# Reading a minibinder's interface with a cysteine-S-conjugate beta-lyase

The target is a cysteine-S-conjugate beta-lyase from Flaviflexus: MFDNITPESLRATASVKWTTYPNTIGMFIAELDFGVPPVVTEALTKRATNGALGYLTGALADDLRDATAELVERDYGWSIKPESVYLFPDVLATMRETLRHLATEGPVVVPTPAYMPFLGLPGEEGRELIEVPSTIVNGRWELDYEGIDSALSGGGLFVLCNPWNPVGRVLDRDELEKICEIVDMNNAYVFSDEIHAPHVFDGTHIPYATISTTAANHTVTATSTSKGWNTPGLKNAQLIVGEPFQEIIKAPAGLIERQISTVGVECAIAVYRDDSEWTKNVRDQLDQNRKTVTERINNIPGLSTIQSEGTYIAWIDASGIADKVDSPAQFFREHGVALTPGESCGKGYEDYLRLVYGTTTPILNEALDLMAQAVAGLNR

The starting design is a 66-residue minibinder: RPVSLRDRIDDVDSMSEAELDELLEDNVQRYGEGFRRIFLSEAGDDTSPEAKRRAFRVMYSYVSYQ

Backbone model:
């Protein structure tokens, strides 16, 4: 499976990741280079072969709600009613409807560095965005709790991304409890994006809404198969909504559900119930990759990174080369590696890079070799 | 209110150069000067309207598909 994957074969799939910057190793989009679980291929093939591409039925939609409840119970010990699960085309759409119907007033508070679409959506919805930059404390990226408290002083929505794209943190219970206290004291809400929860290597993923009744009562939780199982083009996501929000979100979420595809729902059900060797093999490869990236990057003069606890993303400090290059991302792209420029993840991160290591060992090592060679050229 | 690239991506092929320049400034206002840095990196030395349209199509991936 993974042994036959090459840059050439990946470019032939015509993905955004592999075709935006031809002649590079694409590492700037959170996609996996391992295809999809076999159950996805089987589900798509069966529907195509049977000509079964009709409208989404209530029974199939309800089966996805059941599968979602099964997944979060099995993997995170979170007991939910399937009726609390609402179906969306993507996580960004879940945040949009949260802004429109739950957290309708006040700022949208986003800790940075962050997922770039979350930085754009508040302005698109006519809301104030407040970015709260994060810091390194005792060798780990940590939220600025005082800054978050100040930003939420008039209420609003706190956007939590945990596991944290792009820094790779997996927040512990004490950290989640601090968030809950701040949000509760300010009469605010939480949008908890937990799309990377399937890939946790250090620590344990704790769904934010599970830490207390207080957290559950001010939170909606978004997830999808798209990042964990490499299905972003299937346009399927779930919003898990606590009891206080059920009546508010029901009608608008019902309208959105009519916009998702039958095959996207079918594939998400199959994925959430899958316990195949594919998922284990991908997890093992990603765990190996995060260690390789950490070691190799920290041995390139002028670059450093803190090992990811979860996700398949590395957040790289390139400030040590910033006086020698205008843009670190452009510099590495000119040397064959396409990385995400750090300023896309928030103001003030111009000297950072986001590297997506969801790839095979040979491709990862080629990218890291090219990066090391590029920097060695600067020192001569 | 600044116009979002996500809302206007389908229109970039019909925009005048002045409209493309305004779209850039609107999205710099939304995302910060980092948007401008990435956009200019994508356009390179080519200041033509077509180079700007190509740069916007790449920027769309950044604001949509991370």
């Amino acid at each position: 499976m993974f042994d036959n994957i090459t840059p050439e074969s990946l470019r032939a799939t015509a993905s955004v990741k592999w075709t935006t910057y031809p002649n590079t190793i694409g590492m700037f989009i959170a996609e996996l280079d391992f295809g999809v679980p076999p159950v996805v291929t089987e589900a798509l093939t069966k529907r195509a072969t049977n000509g079964a591409l009709g409208y989404l039925t209530g029974a199939l939609a309800d089966d996805l709600r059941d599968a979602t409840a099964e997944l979060v119970e099995r993997d995170y010990g979170w007991s939910i009613k399937p009726e609390s699960v609402y179906l969306f085309p993507d996580v960004l759409a879940t945040m949009r409807e949260t802004l429109r119907h739950l957290a309708t007033e006040g700022p949208v508070v986003v800790p940075t560095p962050a997922y770039m679409p979350f930085l754009g959506l508040p302005g698109e919805e006519g809301r104030e965005l407040i970015e709260v930059p994060s810091t390194i404390v005792n060798g780990r990226w940590e939220l600025d709790y005082e800054g978050i408290d100040s930003a939420l002083s008039g209420g609003g929505l706190f956007v939590l991304c945990n596991p944290w794209n792009p820094v790779g943190r997996v927040l512990d219970r004490d950290e989640l409890e601090k968030i809950c206290e701040i949000v509760d004291m300010n009469n605010a809400y939480v949008f908890s994006d937990e799309i990377h929860a399937p890939h946790v290597f250090d620590g344990t993923h704790i769904p934010y809404a599970t830490i207390s009744t207080t957290a559950a009562n001010h939170t909606v939780t978004a997830t999808s198969t798209s990042k964990g199982w490499n299905t972003p083009g299937l346009k399927n996501a779930q919003l898990i909504v606590g009891e206080p929000f059920q009546e508010i979100i029901k009608a608008p979420a019902g309208l959105i559900e009519r916009q998702i595809s039958t095959v996207g729902v079918e594939c998400a059900i199959a994925v959430y119930r899958d316990d195949s060797e594919w998922t284990k093999n991908v997890r093992d490869q990603l765990d190996q990759n995060r260690k390789t990236v950490t070691e190799r990057i920290n041995n390139i003069p002028g670059l450093s990174t803190i090992q990811s606890e979860g996700t398949y993303i590395a957040w790289i400090d390139a400030s040590g080369i910033a006086d020698k290059v205008d843009s670190p991302a452009q510099f590495f792209r000119e040397h064959g590696v396409a990385l995400t420029p750090g300023e896309s993840c928030g103001k003030g991160y111009e000297d950072y890079l986001r590297l997506v290591y969801g790839t095979t060992t040979p491709i990862l090592n080629e990218a890291l070799d090219l990066m090391a060679q590029a920097v060695a050229g600067l020192n001569r | 209110r600044p116009v979002s690239l996500r809302d206007r991506i389908d229109d970039v092929d019909s925009m005048s150069e002045a409209e493309l320049d305004e779209l850039l400034e609107d999205n710099v206002q939304r995302y910060g000067e980092g948007f401008r840095r990435i956009f200019l990196s994508e356009a390179g030395d080519d200041t033509s309207p077509e180079a700007k349209r190509r740069a916007f199509r790449v920027m769309y991936s950044y604001v949509s598909y991370q």

On one side of the site, a target helix offers the nonpolar surface of M116, L119 and G120, followed by acidic E124. The binder meets it mainly with its N-terminal region and helix 2. On the other side, binder helix 3 lies against the target's Y21, R333, P341 and E343, while helix 4 and the tail reach T20, M116 and Y115.

All structures and effects on binding described here come from a prediction model, not from laboratory measurement. Each trial makes one or more swaps in the template, meaning the best design so far, and is judged against it.

## Helix 3 and the target's Y21 and P341

Trial 1 is E42F. The binder's E42 rests against the target's Y21, hydrogen-bonds to it and forms a salt bridge with R333. Predicted binding is far weaker. The model cannot place this variant with confidence, probably because phenylalanine supplies neither the charge nor the hydrogen bond.

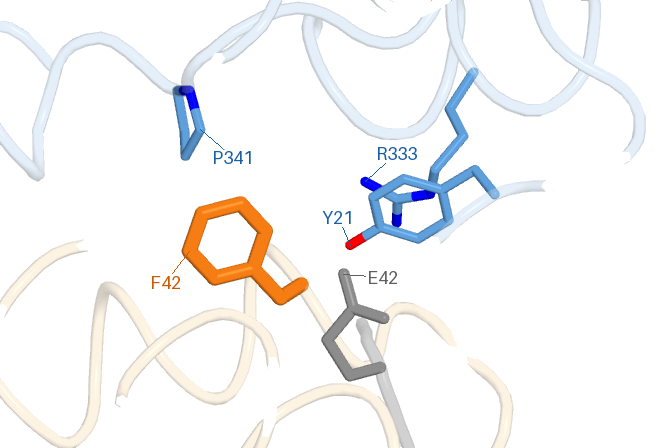
E42F is shown near target Y21, R333 and P341, with the old side chain gray, the new one orange and target residues blue. Here and below, any dashes link polar atoms that lie close in one sampled model; the text follows the consensus of the predictions, so the two can differ.

Trial 2, I38Y, replaces an isoleucine nestled against the target's P341, E343 and S344. The variant is far less likely to bind, by the model. Again no reliable pose emerges, and a rigid ring tipped with a hydroxyl may simply be a poor fit for this space.

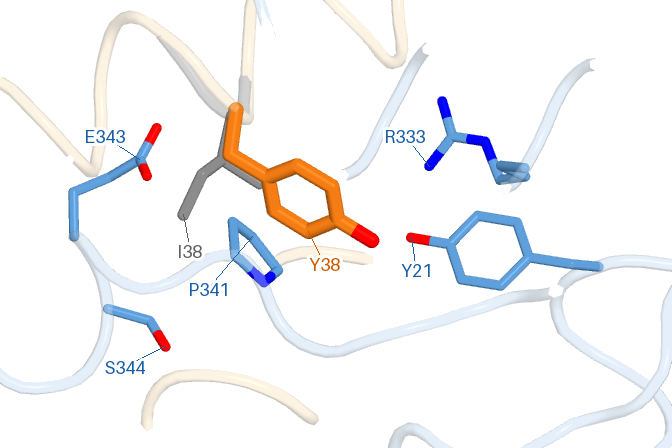
I38Y is laid onto the earlier design's pose, near target P341, E343 and S344.

## The binder's ends and helix 4

Trial 3 makes the swap Y65F in the tail, where the tyrosine only grazes the target's I29. Predicted binding is essentially unchanged, and the template stays. F65 brushes target I29, Y115 and P117, suggesting that the hydroxyl matters little at this loosely engaged position.

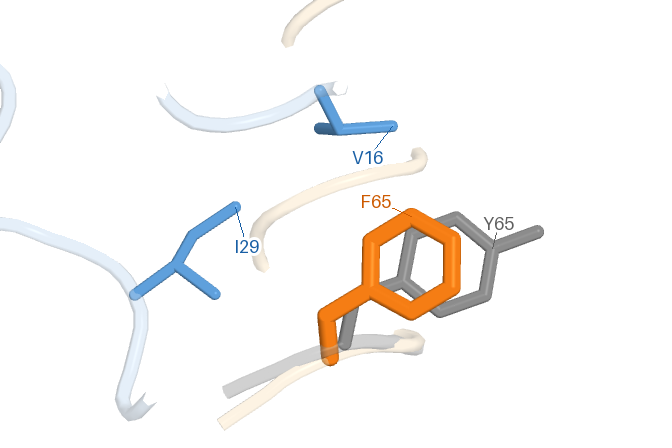
Y65F is shown beside target V16 and I29.

Trial 4 is S4D, at a loop serine that touches the target's E124 and hydrogen-bonds to it. The design is predicted to bind far worse. There is no dependable pose to inspect, but the likely cause is that a hydrogen-bond donor gives way to a negative charge beside an acid.

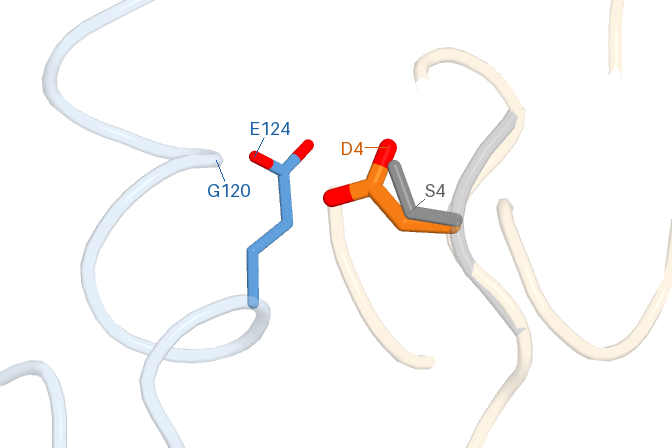
S4D is overlaid on the earlier design's pose, near target G120 and E124.

Trial 5 combines S61I+S64T on helix 4. Both serines make only glancing contact, S61 with the target's V16 and S64 with its Y115 and P117. The modelled interface improves greatly, and this becomes the template. I61 now sits firmly against target V16 and T20, while T64 remains peripheral. Added nonpolar packing at position 61 is a plausible explanation, but neither swap is tested alone, so the credit belongs to the pair.

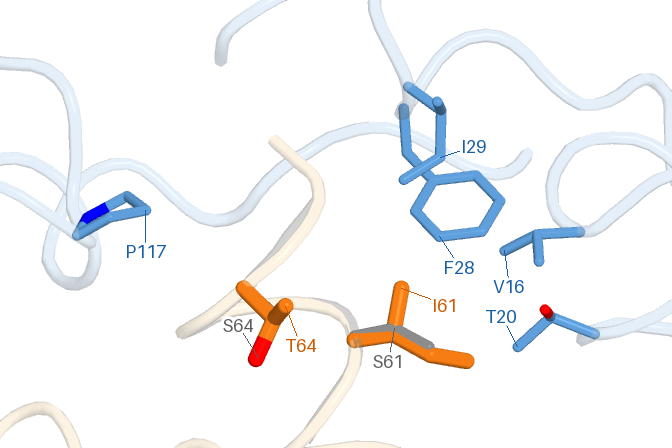
S61I+S64T is shown with target V16, T20, F28, I29 and P117.

## The packing surfaces of helices 2 and 3

Trial 6, Y31K, changes a tyrosine that lies across the target's M116, L119 and G120. The modelled interface deteriorates sharply. K31 still touches G120 and gains a salt bridge to target E124, but it leaves M116 and L119, and binder R30 slips off G120. The new charge pair apparently cannot make up for the ring's broad nonpolar coverage.

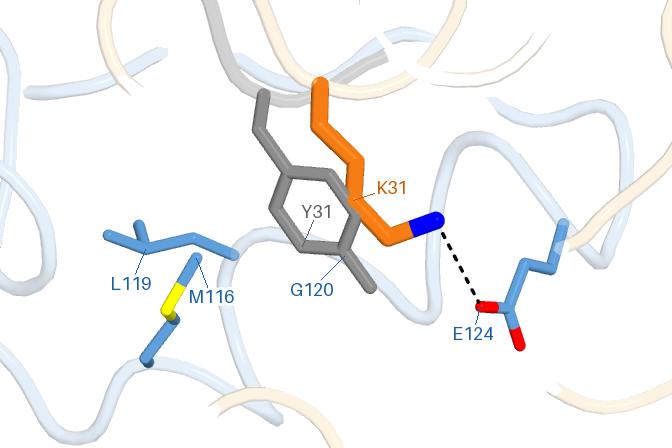
Y31K is shown against target M116, L119, G120 and E124.

Trial 7 tries I38F, returning to the isoleucine on target P341, E343 and S344. Predicted binding is weaker. F38 keeps P341 and S344 but loses E343. Binder Y62 also comes off P341, although binder R37 gains a hydrogen bond to the backbone of target E350. Together with the tyrosine result, this suggests that a ring is awkward here even without a hydroxyl.

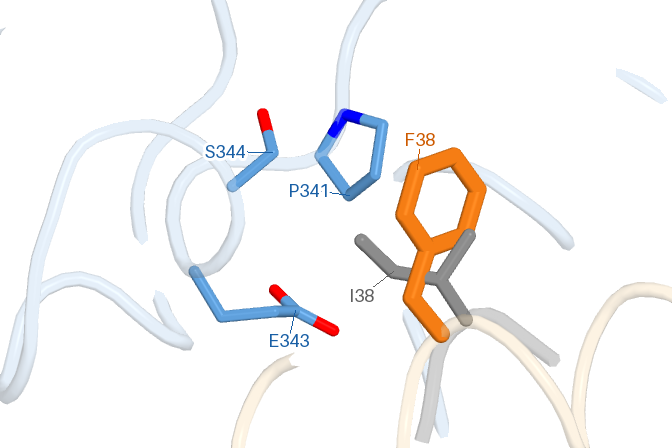
I38F is shown with target P341, E343 and S344.

Trial 8 makes the swap I38M against those same target residues. This variant is predicted to bind better and becomes the template. M38 preserves the isoleucine's contacts, while neighbouring R37 settles against target S327 and E343 and hydrogen-bonds to the E350 backbone. A flexible, unbranched chain probably follows this surface more easily than a branched one or a ring.

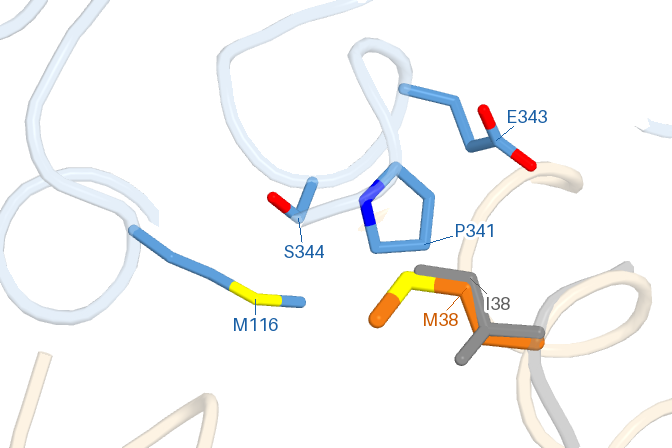
I38M is shown with target M116, P341, E343 and S344.

## Around the target's E124 and Q330

Trial 9 is R6Y. In the template, R6 forms a salt bridge with target E124 and leans on L92, though it also lies near the positive R96. By the model, the variant is much less likely to bind. Y6 hardly reaches E124. Elsewhere, binder R37 leaves target S327, and the backbone of binder Q66 gains a hydrogen bond to target K227. The lost salt bridge and packing seem to outweigh any relief from repulsion by R96.

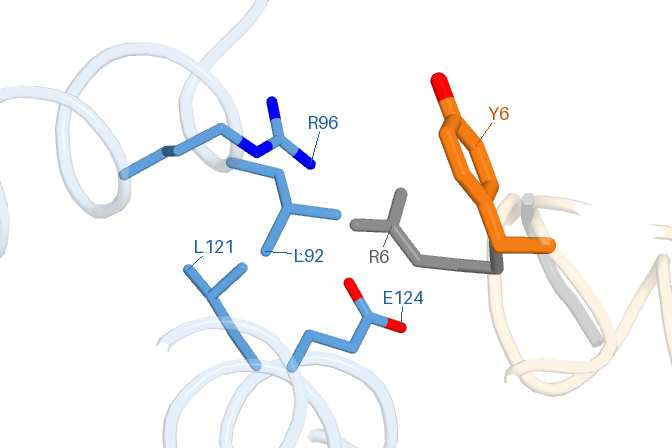
R6Y is shown among target L92, R96, L121 and E124.

Trial 10 pairs S4D+S41A. S4 hydrogen-bonds to target E124, and S41 to target Q330 and R333. Predicted binding is much weaker. The binder's D4 and D7 both sit close to the like-charged E124, and A41 loses the serine's hydrogen bonds. Binder Y31 and R37 also lose their packing against L119 and S327, respectively. Since S4D alone does badly in trial 4, repulsion could explain this result, leaving the effect of S41A unknown.

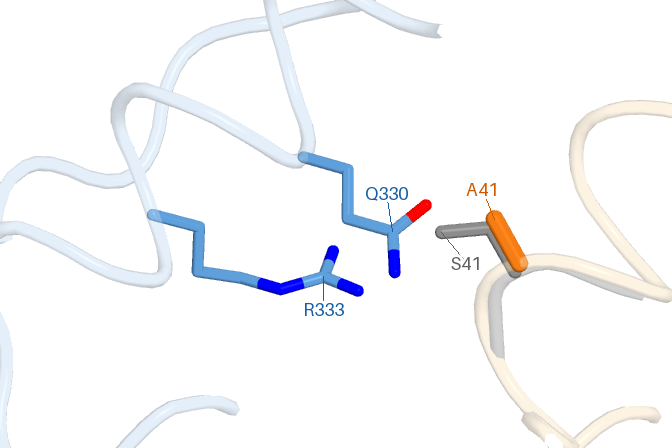
The S41A swap is shown beside target Q330 and R333.

Trial 11, R30L, replaces an arginine that rests on target G120 and E124 without forming a salt bridge. The modelled interface improves, and L30 joins the template. The leucine lies against target G123 and E124, while binder R37 loses contact with S327 and binder S41 loses its hydrogen bond to R333. Position 30 appears to serve mainly for packing, which a shorter nonpolar side chain can provide without confining a long, charged one.

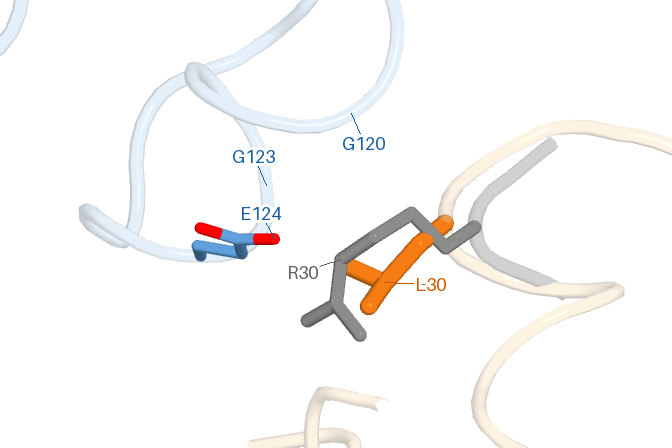
R30L is shown with target G120, G123 and E124.

## Along the target helix from M116 to E124

Trial 12 is V63Y, at a helix 4 valine that touches target M116. The design is predicted to bind worse. Y63 keeps M116 and reaches target S344, and binder Q66 gains contact with M116 and a hydrogen bond to the F28 backbone. However, binder Y31 loses M116, so the larger ring may be disturbing more useful packing than it adds.

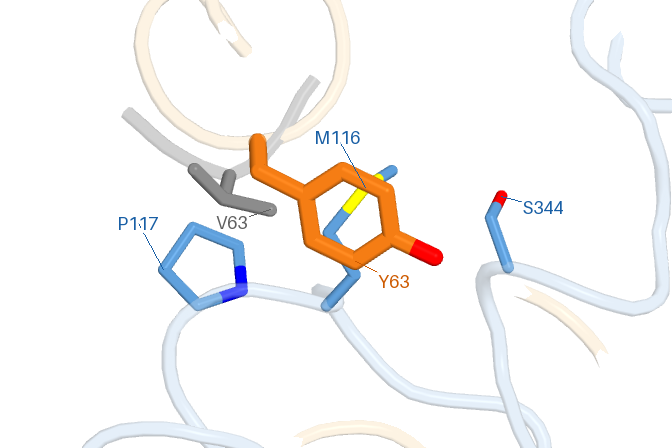
V63Y is shown near target M116, P117 and S344.

Trial 13 tries S4K at the serine that hydrogen-bonds to target E124. The modelled interface deteriorates. K4 touches E124 and hydrogen-bonds to its backbone, but forms no salt bridge. Binder R1 loses its own bond to that backbone, R6 comes off target L92, and Y31 comes off target L119. The tail's new contacts with target I29, V91 and Y115 evidently do not compensate. With aspartate also disfavored, this position seems to suit a small, neutral hydrogen-bond donor.

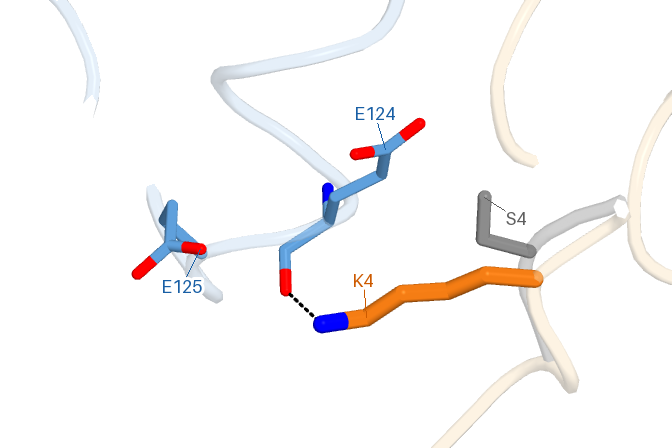
S4K is shown beside target E124 and E125.

## The whole interface

The best design carries R30L+M38's parent swap I38M and the pair S61I+S64T, and is predicted to bind far better than the start, with a confidently modelled interface.

Its sequence is: RPVSLRDRIDDVDSMSEAELDELLEDNVQLYGEGFRRMFLSEAGDDTSPEAKRRAFRVMYIYVTYQ

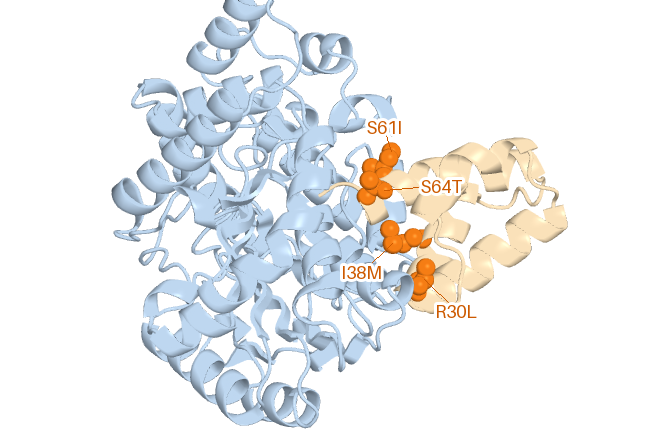
The final complex is shown with the target pale blue, the binder pale orange and the side chains that differ from the start as orange spheres.

The predictions favor a binder that matches this target's polar groups closely. That means a small donor at position 4 and arginine at 6 facing target E124, and glutamate at 42 facing Y21 and R333. Binder R37 pairs with target E343 and binder Y62 hydrogen-bonds to Y21, though neither is varied here.

For packing, the model prefers leucine at 30, tyrosine at 31 across target M116, L119 and G120, flexible methionine at 38 against P341, and compact valine at 63. It also favors isoleucine at 61, against target V16 and T20, in combination with threonine at 64.

The predictions argue against aromatic rings at 6, 38, 42 and 63, against either charge at 4, and against trading the nonpolar coverage at 31 for a salt bridge.